Student: The target is a transcription regulator from Halobacteriales: MSEERDPDVVFEALCSNHAREILVAAEDEPRSARSLAERCGTSLPTVYRRVNALVEQDLLEEVVRVADDGNHYTLYVSNLETIRLDVERTGFSATVRLKRDIVDRFGAFWRDLGDRPEEVGRTR

The starting antibody Fv, numbered sequentially along each chain, is: VH: EVQLVESGGGLVQPGGSLRLSCAASGFTFSDHAMNWVRQAPGKGLEWVGQIMSKAYGGTTHYAESVKGRFTISRDDSKNSLYLQMNSLKTEDTAVYYCAREGEYNAGAFDYWGQGTTVTVSS VL: DIVMTQTPLSLSVTPGQPASISCKSSQSDEYDWFHRLINWVLQKPGQSPQRLIYEASNRFSGVPDRFSGSGSGTDFTLKISRVEAEDVGVYYCMQGLTPLTFGQGTKLEIK

Backbone model:
Amino acid sequence: MSEERDPDVVFEALCSNHAREILVAAEDEPRSARSLAERCGTSLPTVYRRVNALVEQDLLEEVVRVADDGNHYTLYVSNLETIRLDVERTGFSATVRLKRDIVDRFGAFWRDLGDRPEEVGRTR
Amino acid sequence: EVQLVESGGGLVQPGGSLRLSCAASGFTFSDHAMNWVRQAPGKGLEWVGQIMSKAYGGTTHYAESVKGRFTISRDDSKNSLYLQMNSLKTEDTAVYYCAREGEYNAGAFDYWGQGTTVTVSS
Amino acid sequence: DIVMTQTPLSLSVTPGQPASISCKSSQSDEYDWFHRLINWVLQKPGQSPQRLIYEASNRFSGVPDRFSGSGSGTDFTLKISRVEAEDVGVYYCMQGLTPLTFGQGTKLEIK
């Protein structure tokens, strides 16, 4: 669960207000890019740029919902639990603790949508 | 099961007005952004405008060619989408389609109506 | 406004042969997320438009697997591996940023 990371990459991923707002907005349920744009008061291009960076760092997880009709929908969910930053003689070090229990956390949400989350985010 | 039925098309003179309706059934209408798309005779598809779901403010966006003349509205209690067209021009002559936008995907129109024809002619 | 440019504008195909349609965006930057907003629509003769592909490469439910979409950045492609008589119609690409725009359409005919 805890993983060492490049502190500069972590700082860059979290430096924008929108990146932090996205992590919060996607904490209580998986959300689409449009929903995140509306909740964060920003544009779709900005959301896609921020979610791509957050997903690359595993701070946000991309999940695919498969509807009963077979169509696929991409949703985003916060994966970040904690960040630990240490000041050392050689510079900063960063350790990230992730939430890895998306199915358990959002099982009721997926049942309400009529399907379980697609494993795309776990199998890529 | 999902159905969209447009109505209200007809013949109108330039400068006139017309109101189109789209009756929706088979889904939770209030969860979806709705769009109007038109097609002039022998031409391609042209986006007219959209109205967002009520949960996200119900904001509207329009193509520049219709801005200020057309108004999109919705009545979620009647599962209905509307297009008020004012100051009509001959170039507004087209078949008008309503289209449902997927709940999660911007610009992904998963269901279309059969269309209603508007003819603007003197 | 983002202009979507399709090529060819007309395509005549013998049944059973493949077909390929290109769609290029006027957007100058090759963003790695733009494909999520690219859709393909089919309009068969005398019919209203119908869904085909969303997010550049995902088939809507009920769309035959001979249809495939691909692309990234500003260049997108729709392919039909083996054209059938029922595939006749006009194919449109479209992009999902407001204001939404369609390509000019590509007419597919059987020869």

Tutor: All the structures and outcomes here come from comparing computed predictions of the interface, not from measurement.

Student: What does the first trial, heavy Glu101Asp + heavy Gly107Ser + light Tyr54Gln, do?

Tutor: It ranks worse, so the starting design remains the baseline. In CDR-H3, Glu101 forms a salt bridge with target Arg34, which Gly107 only grazes. Tyr54 in CDR-L2 rests against target Asn71 and His72, hydrogen-bonding to the latter's backbone. The variant cannot be placed reliably, so its contacts are unknown and no single swap takes the blame.

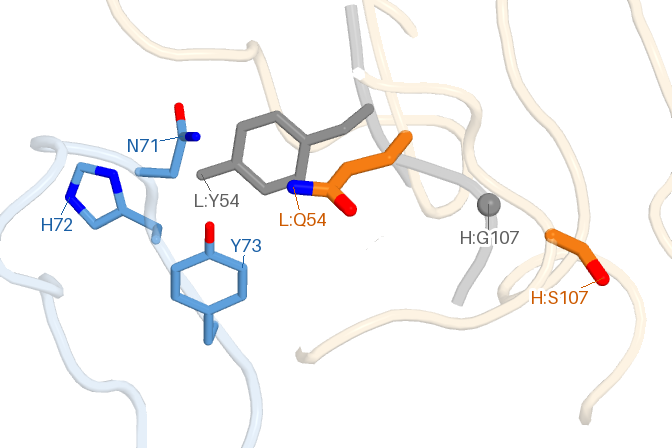
Light Tyr54Gln and heavy Gly107Ser with target Asn71, His72 and Tyr73, showing old side chains in gray, new ones in orange and target residues in blue. Each close-up shows one of several predicted models, with close polar atoms joined by dashes; the text follows the consensus of the predictions, so the two can differ.

Student: What about light Tyr31Asp?

Tutor: That ranks better and becomes the baseline. This CDR-L1 tyrosine has no lasting contact, whereas aspartate lies against target Arg49 and hydrogen-bonds through its backbone to target Asn52. Light Trp33 now reaches Arg49 too. A negative side chain probably suits that positive neighbor.

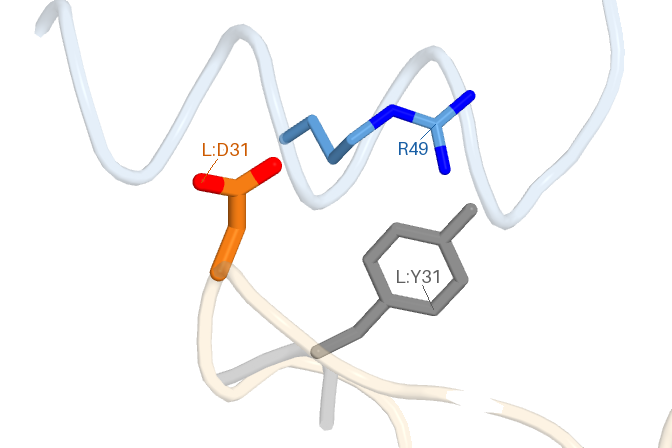
Light Tyr31Asp with target Arg49, the old binder overlaid on the new pose.

Student: And heavy Glu101Lys + heavy Tyr104Phe + light Arg36Gly?

Tutor: The design ranks far worse, with no dependable pose. In the baseline, CDR-H3 Tyr104 meets target Ser32, Arg65, Tyr73 and Leu75. Light framework Arg36 leans on target Tyr48, salt-bridges Glu62 and hydrogen-bonds to Thr74. Glycine removes that side chain, phenylalanine drops a hydroxyl, and lysine could repel target Arg34. Any of these may contribute.

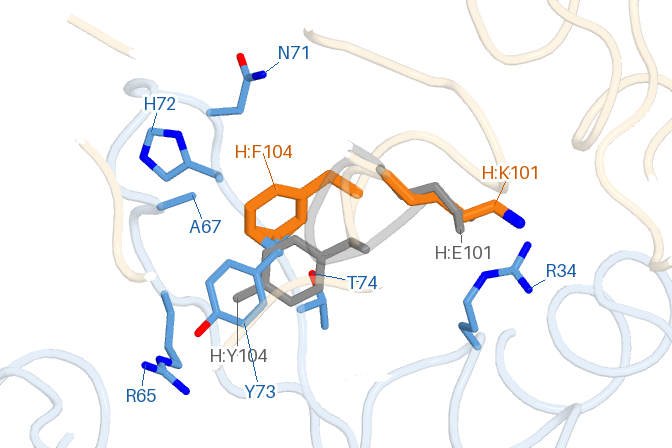
Heavy Tyr104Phe and Glu101Lys with target residues including Arg34, Arg65 and Tyr73, the old binder overlaid on the new pose.

Student: How does light Asn58Tyr fare?

Tutor: It ranks better and is kept. The framework asparagine has no consistent partner, but the larger tyrosine ring reaches target His72. That gain apparently outweighs the contacts lost between heavy Tyr104 and target Arg65, heavy Asn105 and target Tyr73, and light Leu97 and target Leu44.

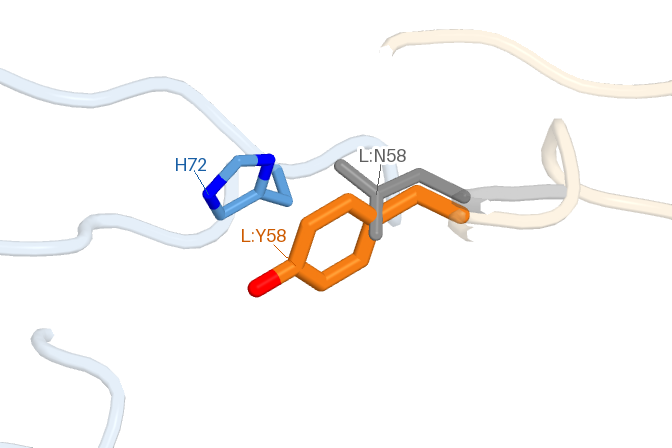
Light Asn58Tyr with target His72.

Student: What happens with heavy Tyr104His + light Trp33Tyr + light Tyr58Asn?

Tutor: This trial ranks far worse. It undoes the tyrosine beside target His72 and shrinks two aromatics: heavy Tyr104, against target Ser32, Tyr73 and Leu75, and light framework Trp33, against target Pro45, Tyr48 and Arg49. Lost packing is plausible, but the new pose is too uncertain to tell.

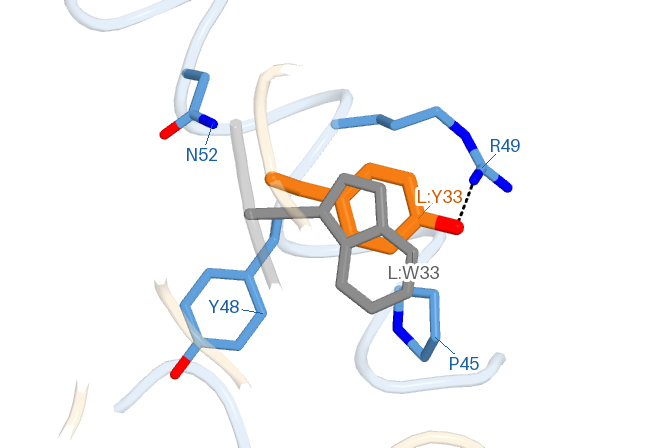
Light Trp33Tyr with target Pro45, Tyr48, Arg49 and Asn52.

Student: And light Trp33Glu alone?

Tutor: It also ranks far worse. Glutamate still touches target Tyr48 and hydrogen-bonds to Asn52, but gives up Pro45 and Arg49. Light Arg36 gains a bond to Asn52 while light Asp31 loses its own. Polar bonds seem a poor substitute for a broad ring covering this target helix.

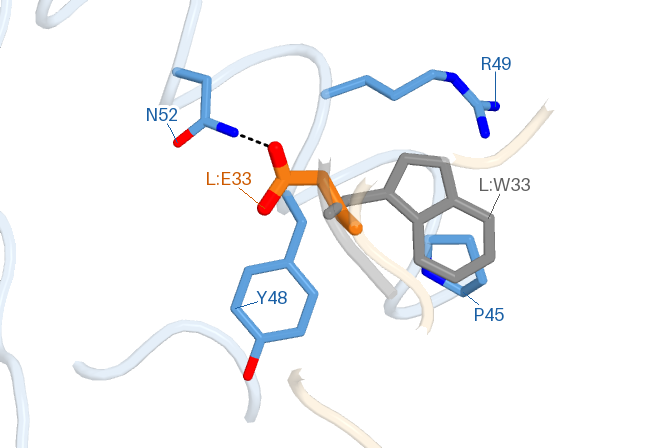
Light Trp33Glu with target Pro45, Tyr48, Arg49 and Asn52.

Student: What does heavy Ala106Pro do?

Tutor: Proline ranks better, giving a new baseline. Alanine in CDR-H3 only brushes target Arg34 and Leu44, while proline settles against both. Its compact ring probably fills the space and may stiffen the loop. The gain comes despite heavy Asp110 now lying near target Asp69, another negative charge.

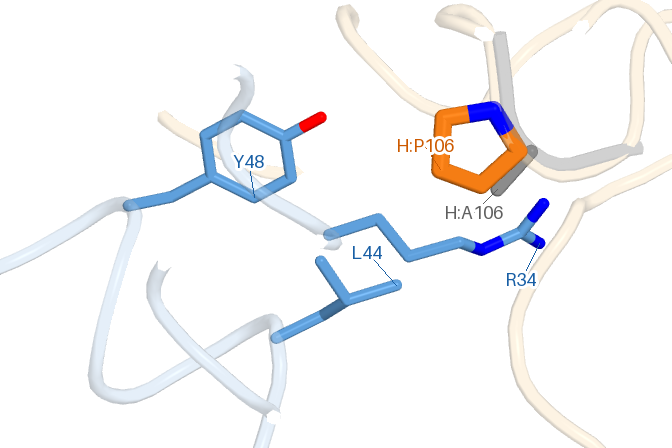
Heavy Ala106Pro with target Arg34, Leu44 and Tyr48.

Student: How about heavy Gly102Leu + heavy Phe109Leu + light Leu100Met?

Tutor: Together they rank better, and all are carried forward, though the contacts don't explain why. In CDR-H3, Leu102 skims target Arg34, as glycine does, and also Asn71. Neither heavy 109 in that loop nor light 100 in CDR-L3 steadily engages the target, before or after. Light Ser61 loses contact with target Gly70.

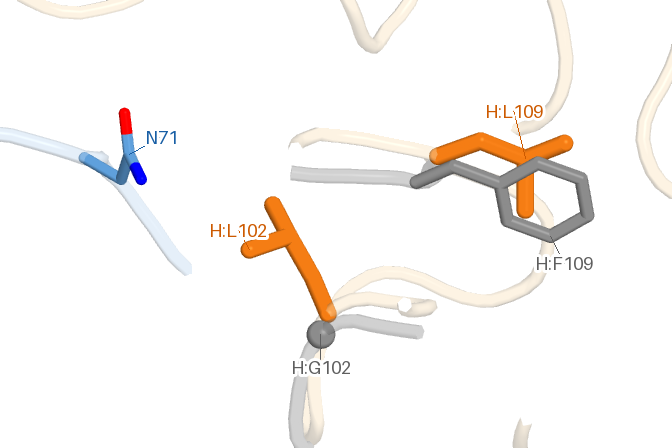
Heavy Gly102Leu and Phe109Leu with target Asn71.

Student: What comes of light Trp33Leu?

Tutor: Leucine ranks far worse. It meets target Tyr48 and Asn52 but misses Pro45 and Arg49. The backbones of light Asp31 and Asp32 lose their bonds to Asn52, although light Arg36 gains one to target Tyr76. Being hydrophobic seems insufficient here without tryptophan's size and flat shape.

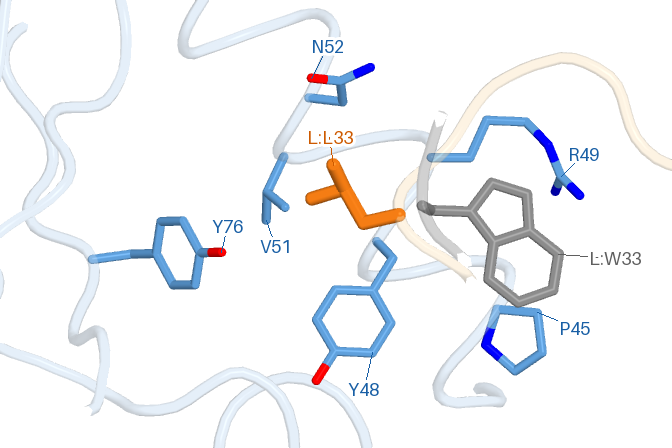
Light Trp33Leu with target residues including Pro45, Tyr48, Arg49 and Asn52.

Student: And heavy Met52Tyr + light Phe60Leu + light Leu97Tyr?

Tutor: The combination ranks far worse. Contact fades between heavy 52 in CDR-H2 and target Arg34, and between light framework 60 and target Asn71. In CDR-L3, Tyr97 keeps target Pro45 but loses Leu44. These scattered losses may add up, despite a new salt bridge from light Asp31 to target Arg49.

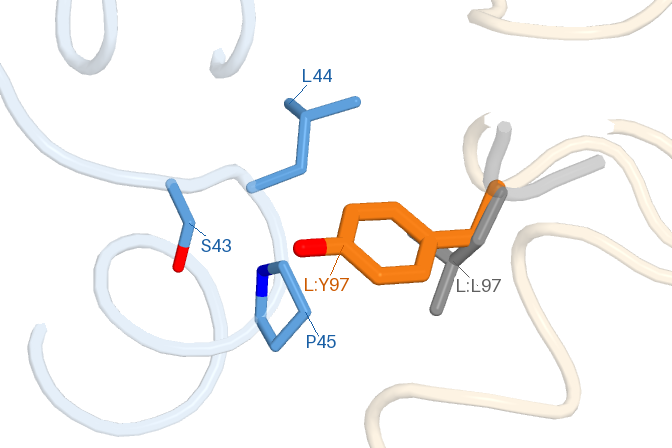
Light Leu97Tyr with target Ser43, Leu44 and Pro45.

Student: What about heavy Met52Asp + heavy Asn105Trp + light Asp31Arg?

Tutor: That ranks far worse and yields no trustworthy pose. In the baseline, CDR-H3 Asn105 hydrogen-bonds to the backbone of target His72. Tryptophan might crowd that spot, and light Arg31 might repel target Arg49. Neither effect can be separated from replacing the methionine against target Arg34.

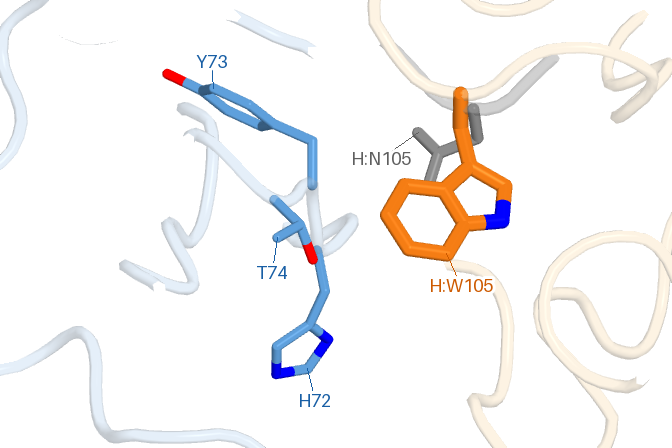
Heavy Asn105Trp with target His72, Tyr73 and Thr74.

Student: How does heavy Met52Asp + heavy Tyr56Asp + heavy Pro106Trp compare?

Tutor: It ranks far worse, even though Asp52 salt-bridges target Arg34. Replacing CDR-H2 Tyr56 keeps contact with Arg34 but sacrifices target Ser35 and Glu38, including a bond to Ser35's backbone. Trp106 retains proline's partners, yet light Leu37 parts from target Tyr48. Both the missing ring and the added bulk are suspects.

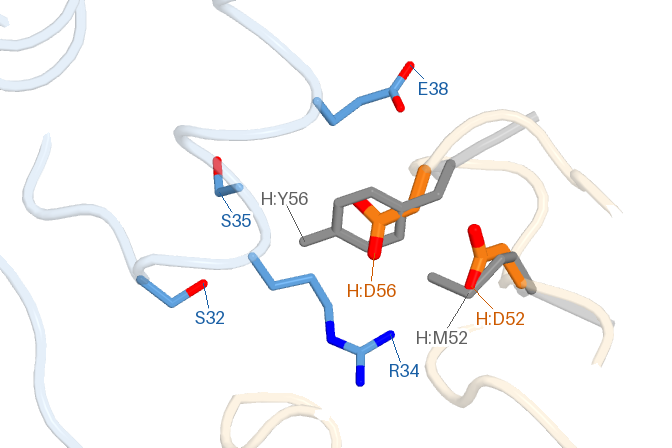
Heavy Tyr56Asp and Met52Asp with target Ser32, Arg34, Ser35 and Glu38.

Student: And heavy Pro106His by itself?

Tutor: Histidine ranks far worse. It keeps target Arg34 and Leu44, even adding a hydrogen bond to Arg34. However, heavy Tyr56 loses its bond to target Ser35, heavy Tyr104 leaves target Leu75, and light Leu37 leaves target Tyr48. A larger residue here probably disturbs the surrounding fit.

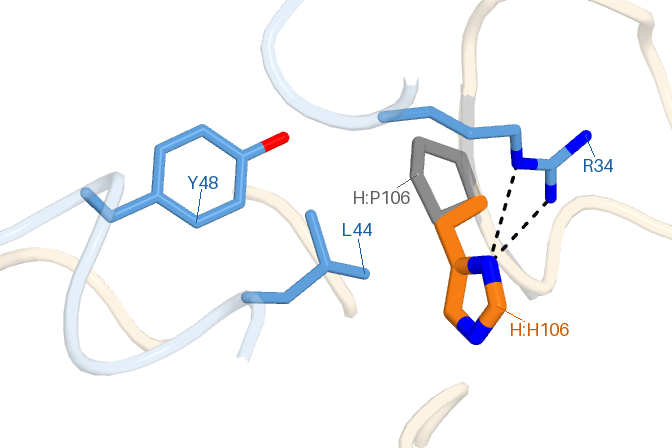
Heavy Pro106His with target Arg34, Leu44 and Tyr48.

Student: What does light Phe60Val do?

Tutor: It ranks about the same, so the baseline stands. Valine falls short of target Asn71, and light Ser61 loses its bond to target Asp69's backbone. New hydrogen bonds from light Arg51 to target Asn71 and light Tyr54 to target His72 may compensate.

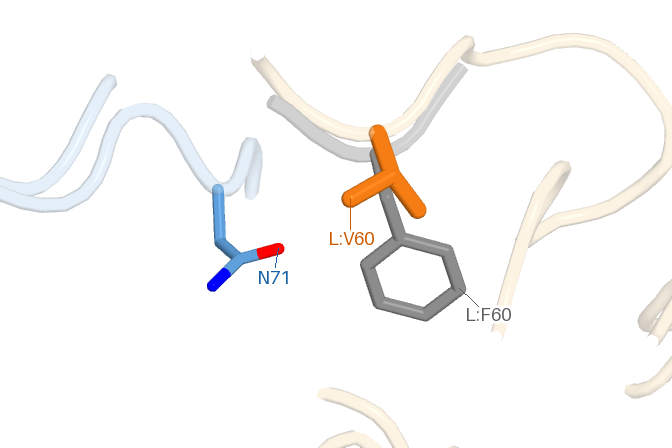
Light Phe60Val with target Asn71.

Student: How about light Asp31Glu?

Tutor: The ranking hardly moves, and aspartate stays. The longer glutamate remains against target Arg49 and adds a salt bridge to it, while heavy Tyr56 loses its bond to target Ser35. Either acid appears to suit this position.

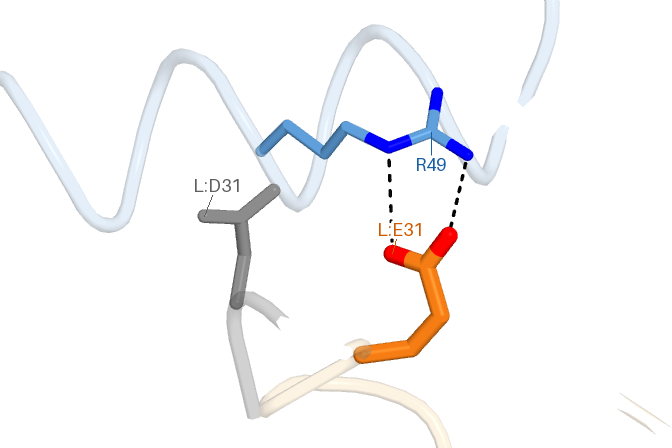
Light Asp31Glu with target Arg49.

Student: And heavy Met52Glu?

Tutor: It ranks roughly level, so methionine remains. Despite its opposite charge, glutamate makes no stable contact with target Arg34. The backbones of heavy Leu102 and Glu103 bond to that arginine instead, perhaps offsetting the lost methionine packing and the loss of heavy Tyr56's bond to target Ser35.

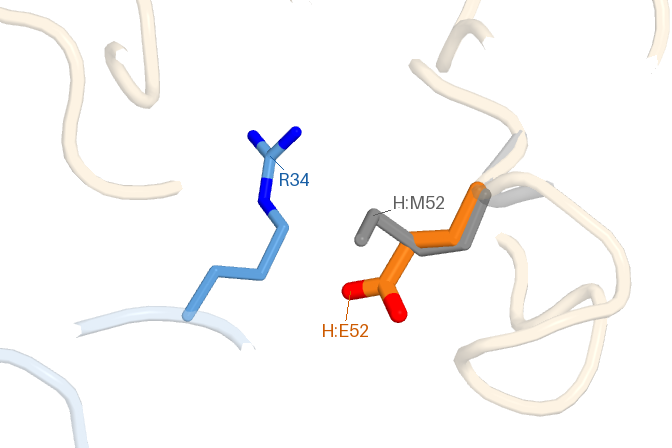
Heavy Met52Glu with target Arg34.

Student: What happens with heavy Leu102Gly + heavy Pro106Ala + light Asp31Glu?

Tutor: The trial ranks far worse. Ala106 still meets target Arg34 and Leu44, but Gly102 has no regular contact, and heavy Tyr56 and Asn105 lose their bonds to the target backbone. Glu31 again salt-bridges target Arg49. Since that swap changes little alone, the heavy reversions are the likelier cause, possibly by loosening CDR-H3.

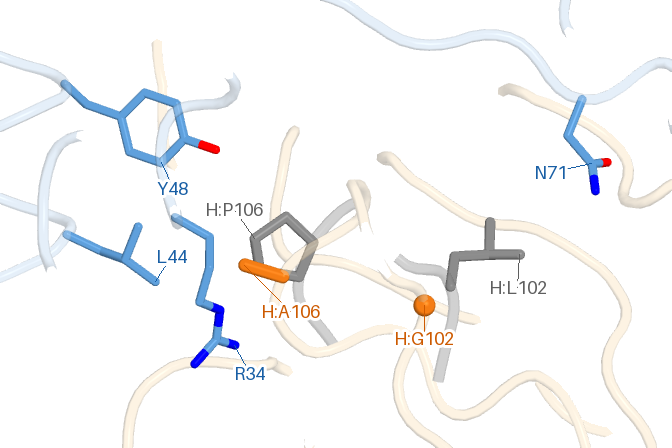
Heavy Pro106Ala and Leu102Gly with target Arg34, Leu44, Tyr48 and Asn71.

Student: Which design is best overall?

Tutor: The one carrying heavy Gly102Leu + Ala106Pro + Phe109Leu and light Tyr31Asp + Asn58Tyr + Leu100Met. It ranks far better than the start, and its interface is confidently predicted: VH: EVQLVESGGGLVQPGGSLRLSCAASGFTFSDHAMNWVRQAPGKGLEWVGQIMSKAYGGTTHYAESVKGRFTISRDDSKNSLYLQMNSLKTEDTAVYYCARELEYNPGALDYWGQGTTVTVSS VL: DIVMTQTPLSLSVTPGQPASISCKSSQSDEDDWFHRLINWVLQKPGQSPQRLIYEASYRFSGVPDRFSGSGSGTDFTLKISRVEAEDVGVYYCMQGLTPMTFGQGTKLEIK

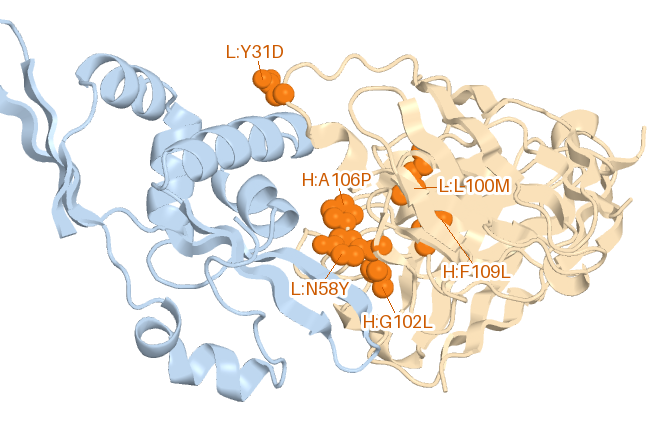
The whole final complex, with the target pale blue, the binder pale orange and side chains that differ from the start as orange spheres.

Student: So what does this target want from a binder?

Tutor: The predictions favor tryptophan at light 33 over target Pro45, Tyr48 and Arg49, with an acid at light 31 beside that arginine. They also favor tyrosine at light 58 against target His72, and compact proline at heavy 106 against target Arg34 and Leu44. The leucines at heavy 102 and 109 and methionine at light 100 are supported only as a group.

The salt bridges from heavy Glu101 to target Arg34 and light Arg36 to target Glu62 look worth preserving, as do the tyrosines at heavy 56, heavy 104 and light 54, though no trial isolates them. Heavy 52 tolerates glutamate, and light 60 tolerates valine.

For predicted binding, avoid shrinking light 33, enlarging heavy 106 beyond proline and, more tentatively, placing positive charges beside target Arg34 or Arg49. An extra hydrogen bond or salt bridge is no assurance of a better rank when the surrounding packing is lost.